User: What surface of the target does this nanobody cover? The target is 30S ribosomal protein S5 from the Parcubacteria group, possibly just one domain.

Target sequence: MKNTRFEKKKEVVKDEFDSKLLDLARVTKVTGGGKTMRFRAVMVVGNKKGKVGIGVSKGLDVSQAIEKATKVAKKELKEIPMLFVLLLE

Starting nanobody: QVQLQESGGGLVQAGGSLRLSCKASGITLKLDVFTWYRQAPGKERELVALITDLGQIETVDSVKGRFTISRDNVQNTVYLEMNNLKPEDTAVYYCNAYEVQNLPQYWGQGTQVTVSS

Advisor: It covers a stretch of strands and a neighbouring helix. The target's strands offer hydrophobic Leu22, Leu24, Phe39 and Met43 alongside charged Lys20, Asp23 and Arg26, while the helix presents Ser63, Ile66 and Glu67. Numbering is sequential along each chain, without an antibody scheme. All structures and binding effects here are computed, and none is measured.

User: Could the binder mutation L54G weaken the interaction with the target?

Advisor: Yes, it is predicted to weaken it. Leu54 in CDR2 rests against the target's Leu22, and the glycine variant finds no reliable pose. Glycine removes the side chain and frees the backbone, either of which might unsettle the loop. The starting design remains the running best.

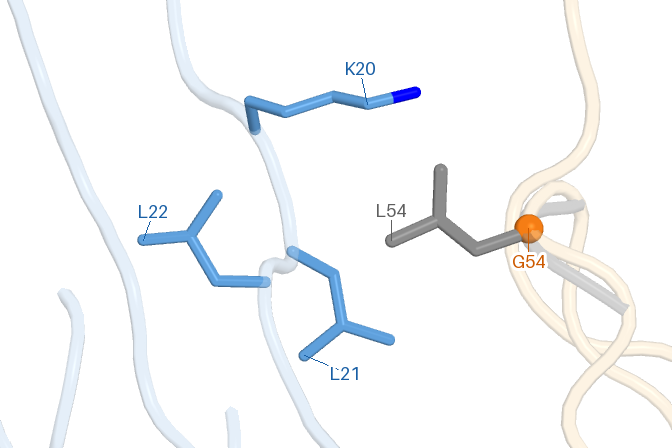
L54G overlaid on the earlier pose near target Lys20, Leu21 and Leu22, with the old side chain gray, the new residue orange and the target blue. Each close-up shows one of several predicted models, with close polar atoms joined by dashes; the discussion ignores those that don't recur across predictions.

User: Does F34M lose or gain affinity relative to the running best?

Advisor: Neither, by prediction. This CDR1 position has no lasting contact with the target as phenylalanine or methionine, and the mutation is set aside.

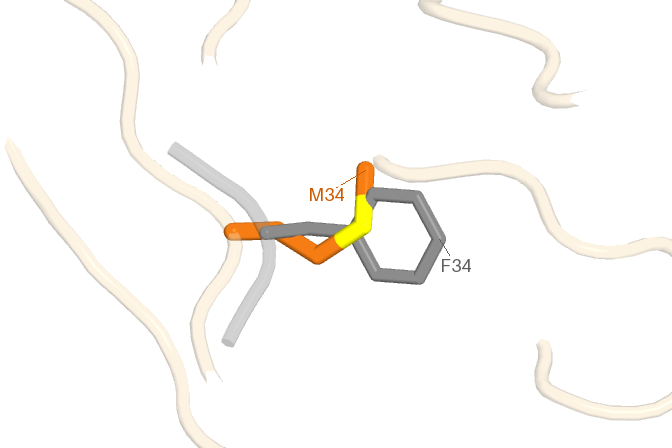
F34M, with no target residue near enough to draw.

User: Judge V33M/Q56F/Q105S: does binding drop?

Advisor: Yes, predicted binding drops sharply, and the variant cannot be placed with confidence. In the running best, Val33 in CDR1 touches the target's Leu24, Gln56 in CDR2 hydrogen-bonds to Asp23, and Gln105 in CDR3 hydrogen-bonds to Ser63. Methionine may crowd the site, phenylalanine cannot make the same bond, and serine has less reach, but their effects cannot be separated.

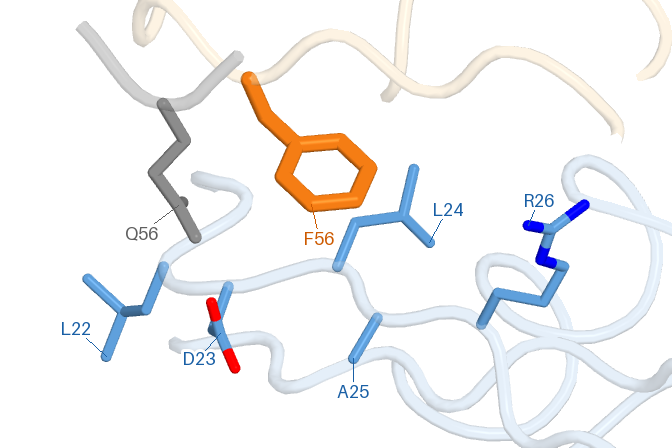
Q56F beside the target strand from Leu22 to Arg26.

User: Is L54T/Q101E/L103R harmful or helpful?

Advisor: Harmful, the prediction suggests, and no dependable pose emerges. Besides changing Leu54, it puts charges at two CDR3 positions: Gln101, which hydrogen-bonds to the target backbone at Phe17 and Ser19, and Leu103, which lies against Glu67. Glutamate lacks glutamine's donor group, one possible cause among several.

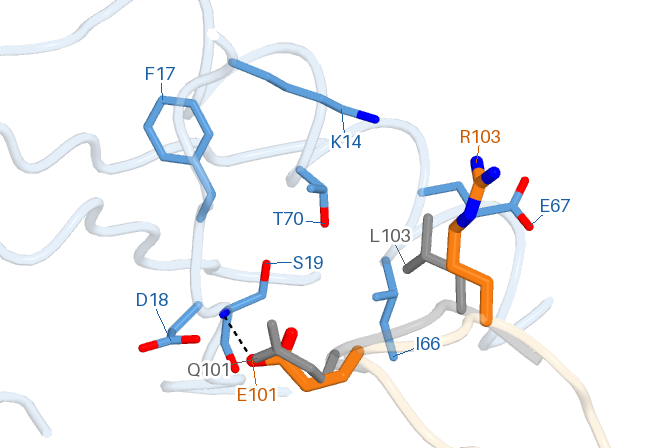
Q101E and L103R near target Phe17, Ser19, Ile66 and Glu67.

User: Could E58G/V100L/N102G weaken the interaction?

Advisor: Yes, it likely does, and the modelled placement becomes uncertain. Glu58 in CDR2 lies along the target's Arg26, Val100 in CDR3 nestles against Ser19, Met43 and Ile66, and Asn102 has no regular partner. Leucine may be too large there, or the glycines may loosen the loops.

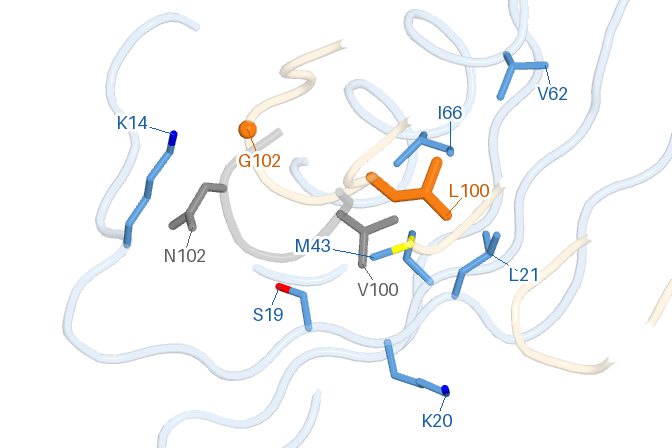
V100L and N102G overlaid on the earlier pose near target Lys14, Ser19, Met43 and Ile66.

User: Does E58Q alone lose or gain affinity?

Advisor: It loses predicted affinity and has no convincing pose. Glutamine keeps roughly the shape of glutamate but drops its charge, which suggests that the negative charge beside the target's Arg26 matters. The starting design is still the running best.

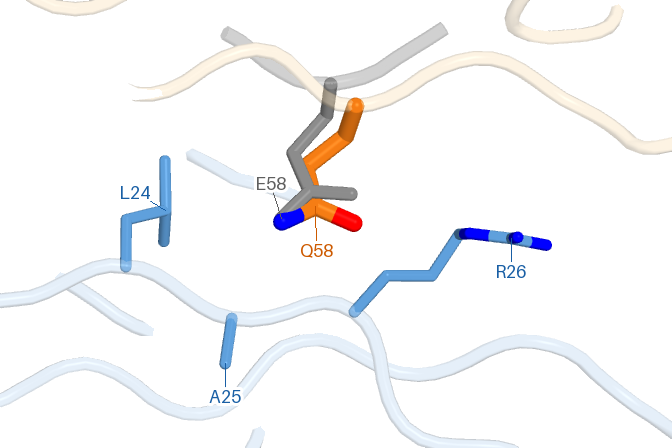
E58Q beside target Leu24, Ala25 and Arg26.

User: Judge Y98N: does binding drop?

Advisor: No, predicted binding climbs, and this becomes the running best. Tyr98 in CDR3 presses on Ser63 and Ile66 of the target helix, whereas asparagine only grazes them and Val62. The binder's Val33 now reaches Val62, although Gln105 loses its hydrogen bond to Ser63. Removing the bulky ring may let the binder settle better against the helix.

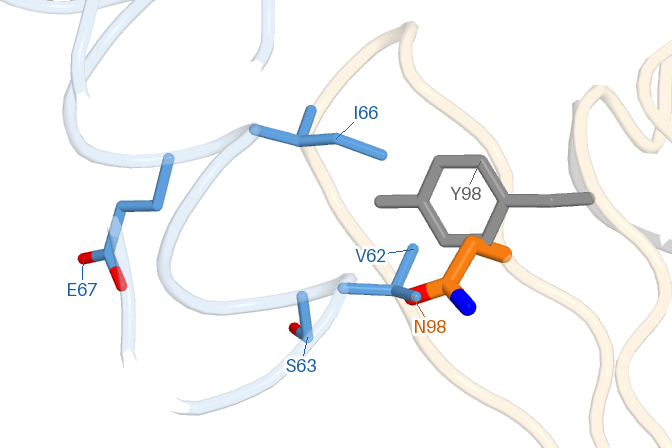
Y98N facing target Val62, Ser63, Ile66 and Glu67.

User: Is L50R/L54D/T59S harmful or helpful?

Advisor: Very harmful, by prediction, with no trustworthy pose. All are in CDR2, where Leu50 covers the target's Leu24 and Phe39, Leu54 meets Leu22, and Thr59 brushes Arg26. Charges probably suit those hydrophobic partners poorly, and Arg50 would also sit near the positive Arg26, though no mutation is tested alone.

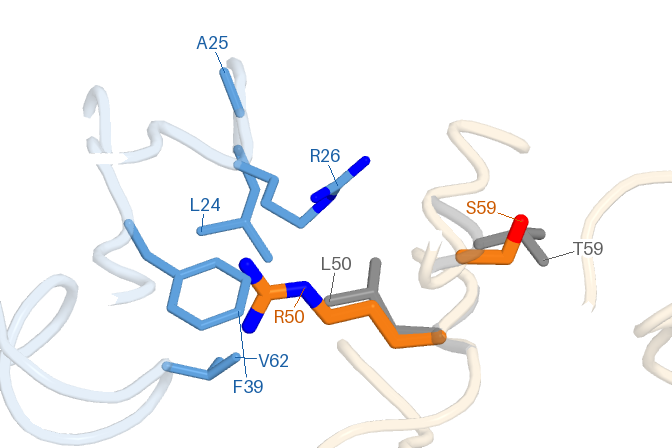
L50R and T59S overlaid on the earlier pose near target Leu24, Arg26 and Phe39.

User: Could L29R/V100A/N102Y weaken the interaction?

Advisor: Unlikely; it should strengthen it, and all three mutations are carried forward. Position 102, previously without a partner, now lays a tyrosine along the target from Val12 to Asp15 and hydrogen-bonds to the Asp15 backbone. Ala100 keeps Lys20 and Met43 but gives up Ser19 and Ile66, while Asn98 settles onto Ser63. Position 29 in CDR1 stays out of contact. The added tyrosine surface is a plausible cause, but this step does not isolate it.

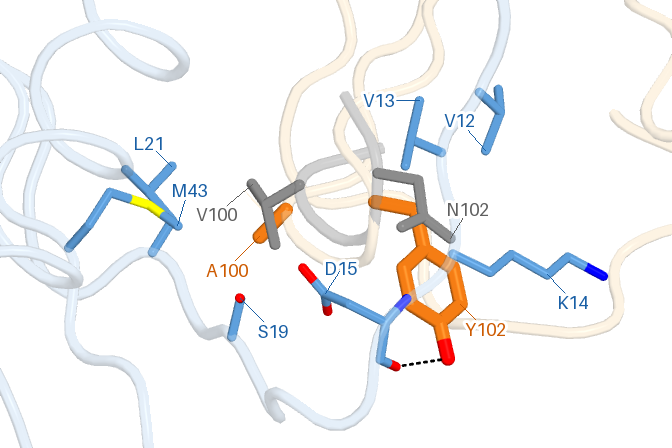
V100A and N102Y with target Val12 to Asp15, Ser19, Leu21 and Met43.

User: Does D32S/T59Q/Y102W lose or gain affinity?

Advisor: It loses a great deal of predicted affinity, and its pose is unresolved. In the running best, Asp32 in CDR1 touches the target's Leu21, Thr59 bonds to Arg26 through its own backbone, and Tyr102 lies along Val12 to Asp15. Serine sheds a charge and tryptophan needs more room, but the cause remains open.

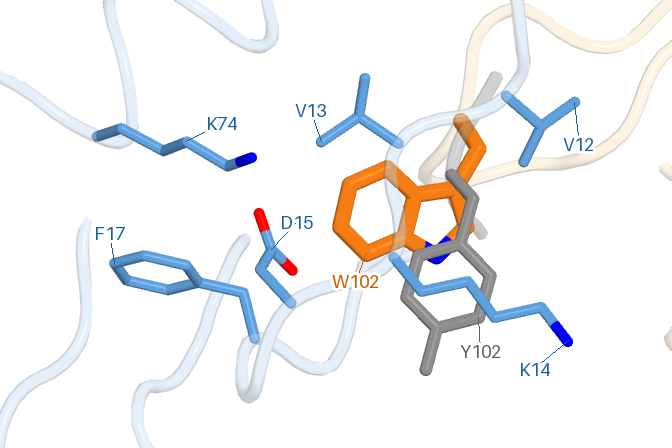
Y102W overlaid on the earlier pose near target Val12 to Asp15, Phe17 and Lys74.

User: Judge T28D: does binding drop?

Advisor: No, it climbs in the prediction, making this the running best. Neither threonine nor aspartate at this CDR1 position holds onto the target, so contacts do not explain the gain.

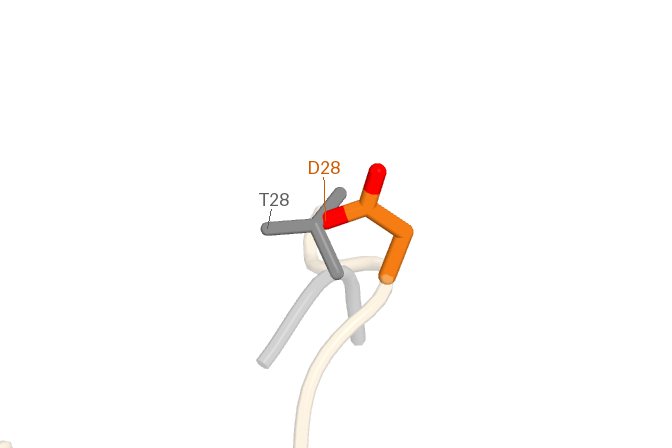
T28D, with no target residue within drawing range.

User: Is P104R harmful or helpful?

Advisor: Neither, as modelled, so the running best stands. Pro104 in CDR3 touches the target's Val12 and arginine does not. Tyr102 also slips off Val12 and Asp15, and Ala100 off Lys20, suggesting that these contacts are dispensable.

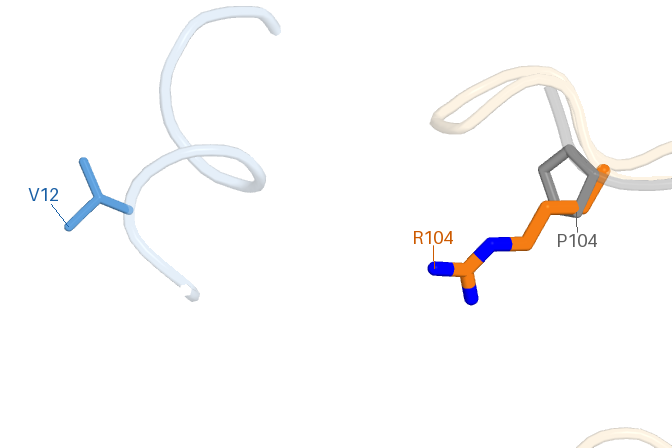
P104R near target Val12.

User: Could D53E/L54V/T59V weaken the interaction?

Advisor: Unlikely; it should stay similar, and these CDR2 mutations are not kept. Glu53 preserves the salt bridge that Asp53 makes with the target's Lys20. Val54 lets go of Leu22, while Val59 makes a backbone hydrogen bond to Arg26, which Thr59 only skims in the running best. Unless these effects cancel, the Leu22 contact is not essential, and glycine's earlier cost may reflect flexibility.

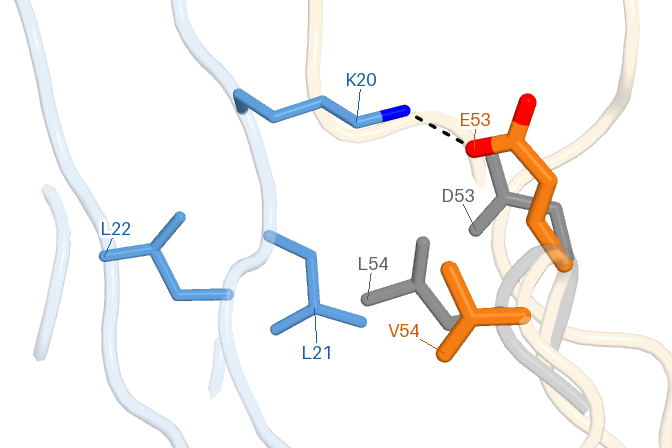
D53E and L54V beside target Lys20, Leu21 and Leu22.

User: Does F34M/E99D/P104R lose or gain affinity?

Advisor: It gains predicted affinity and becomes the running best. None of the new side chains stays in contact with the target, and Val12 loses its contacts with binder positions 102 and 104. Asp32 gains contact with the target's Leu21 and Asn98 with Ile66, while Ala100 leaves Lys20 and Gln101 leaves Asp18. F34M and P104R each changed little alone, so E99D in CDR3, or the combination, may act indirectly on loop shape.

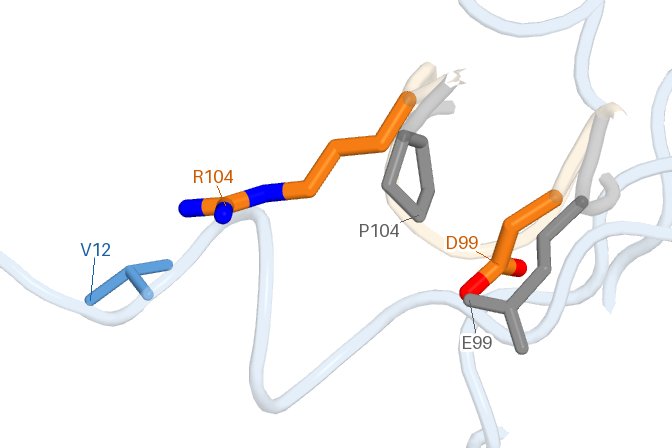
E99D and P104R with target Val12.

User: Judge D32N/L50Y/N98D: does binding drop?

Advisor: Yes, predicted binding drops, despite new hydrogen bonds. Tyr50 still covers the target's Leu24 and Phe39 and adds a bond to the Leu24 backbone. Asp98 stays on Ser63 and Ile66, both it and Gln105 bond to Ser63, and Thr52 reaches Leu21. However, Asn32 keeps Leu21 but loses aspartate's salt bridge to Lys20, and the bridge from Asp53 goes too. Leaving that lysine unpaired may outweigh the gains.

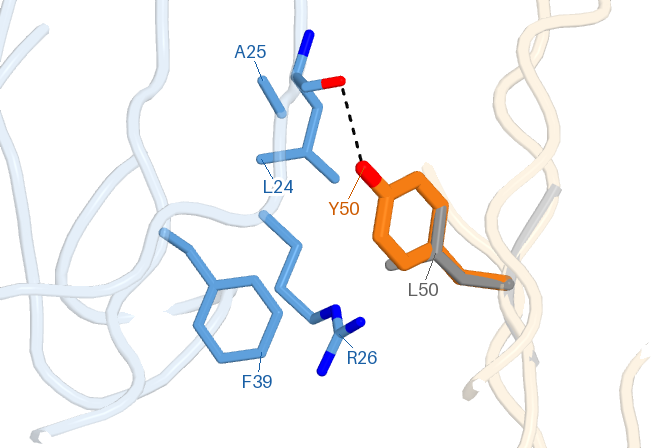
L50Y near target Leu24, Arg26 and Phe39, with the old binder overlaid on the new pose.

User: Is V33T/E58R/Q101P harmful or helpful?

Advisor: The prediction says very harmful, with no settled pose. Threonine brings a hydroxyl to where Val33 meets the target's Leu24 and Val62. Arginine reverses the charge of Glu58, which now forms a salt bridge with Arg26. Proline cannot reproduce Gln101's bonds to the Phe17 and Ser19 backbone. Any of these could contribute.

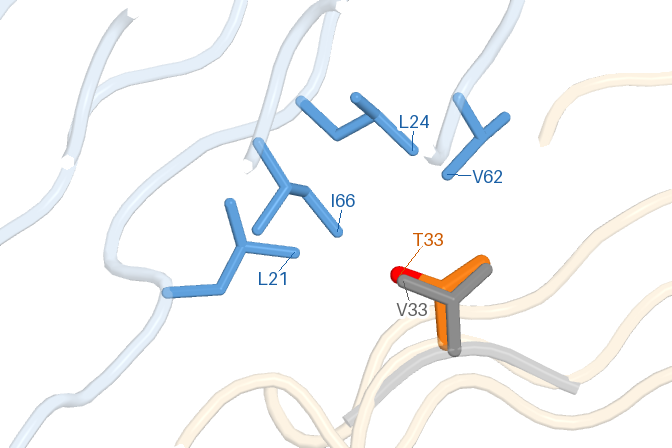
V33T overlaid on the earlier pose among target Leu21, Leu24, Val62 and Ile66.

User: Could D32S/E58L/L103H weaken the interaction?

Advisor: Yes, it likely weakens it greatly, and the model finds no clear placement. It removes the acids that pair with the target's Lys20 and Arg26, and puts a more polar ring where Leu103 lies on Ile66, Glu67 and Thr70. The result fits the other substitutions at 32 and 58 without singling out a cause.

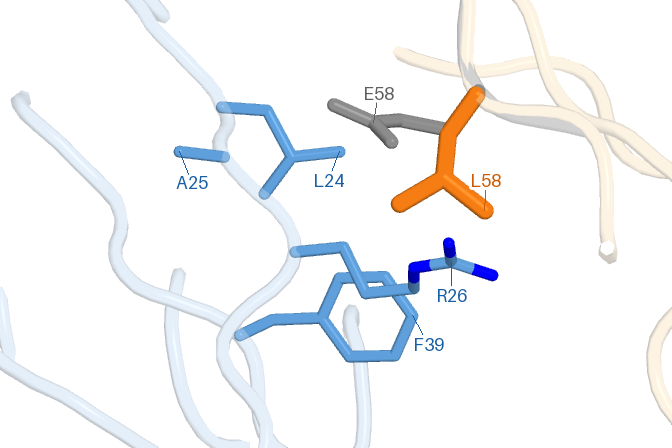
E58L overlaid on the earlier pose near target Leu24, Arg26 and Phe39.

User: Does V33L lose or gain affinity?

Advisor: It loses predicted affinity by a large margin. Leucine still touches the target's Leu24 and Val62, but Leu50 comes off Phe39, Thr52 off Leu24, and Gln56 no longer rests on Asp23. Leu54 reaches Lys20, and Asn98 and Gln105 bond to Ser63, without making up the loss. The larger side chain seems to wedge CDR2 away from the strands.

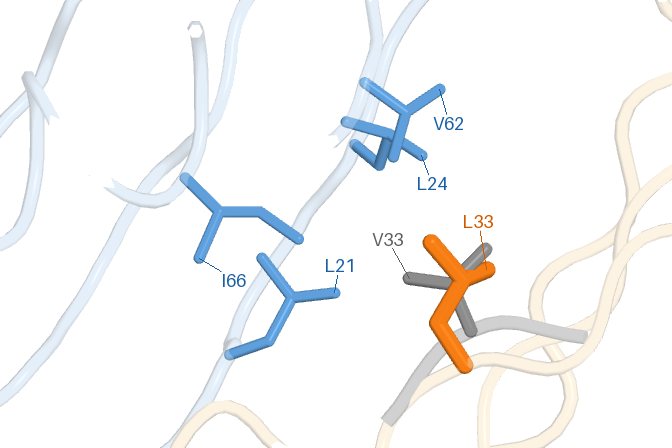
V33L among target Leu21, Leu24, Val62 and Ile66.

User: Which design is best overall?

Advisor: The one carrying T28D/L29R/F34M/Y98N/E99D/V100A/N102Y/P104R. It is predicted to bind far better than the start, with moderate confidence in the modelled interface.

Final nanobody: QVQLQESGGGLVQAGGSLRLSCKASGIDRKLDVMTWYRQAPGKERELVALITDLGQIETVDSVKGRFTISRDNVQNTVYLEMNNLKPEDTAVYYCNANDAQYLRQYWGQGTQVTVSS

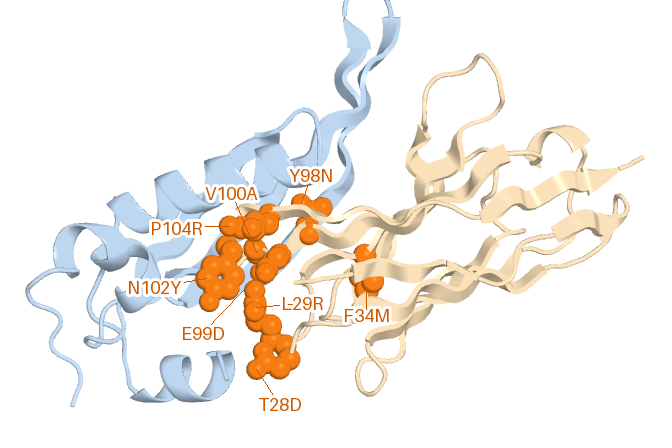
The whole final complex, with the target pale blue, the binder pale orange and side chains that differ from the start as orange spheres.

User: What does this target want from a binder?

Advisor: The predictions favor a snug hydrophobic centre, with binder Val33, Leu47 and Leu50 covering the target's Leu24, Phe39 and Val62. Around it they favor acids: Asp32 and Asp53 for Lys20, and Glu58 and Asp61 for Arg26. Binder Gln56 and Gln101 supply hydrogen bonds to Asp23 and to the backbone at Phe17 and Ser19.

In CDR3 they favor a compact Asn98 against Ser63 and Ile66, with Ala100 on Met43 and Leu103 along the helix, though those two are never tested singly. Tyr102 arrives with a gain, but its contacts do not persist in the final model.

The clearest things to avoid are extra bulk at 33, a bulky ring at 98, glycine at 54 and loss of the charge at 58. Results from combined mutations also argue against charges on the hydrophobic patch and against giving up the salt bridges to Lys20 for extra hydrogen bonds.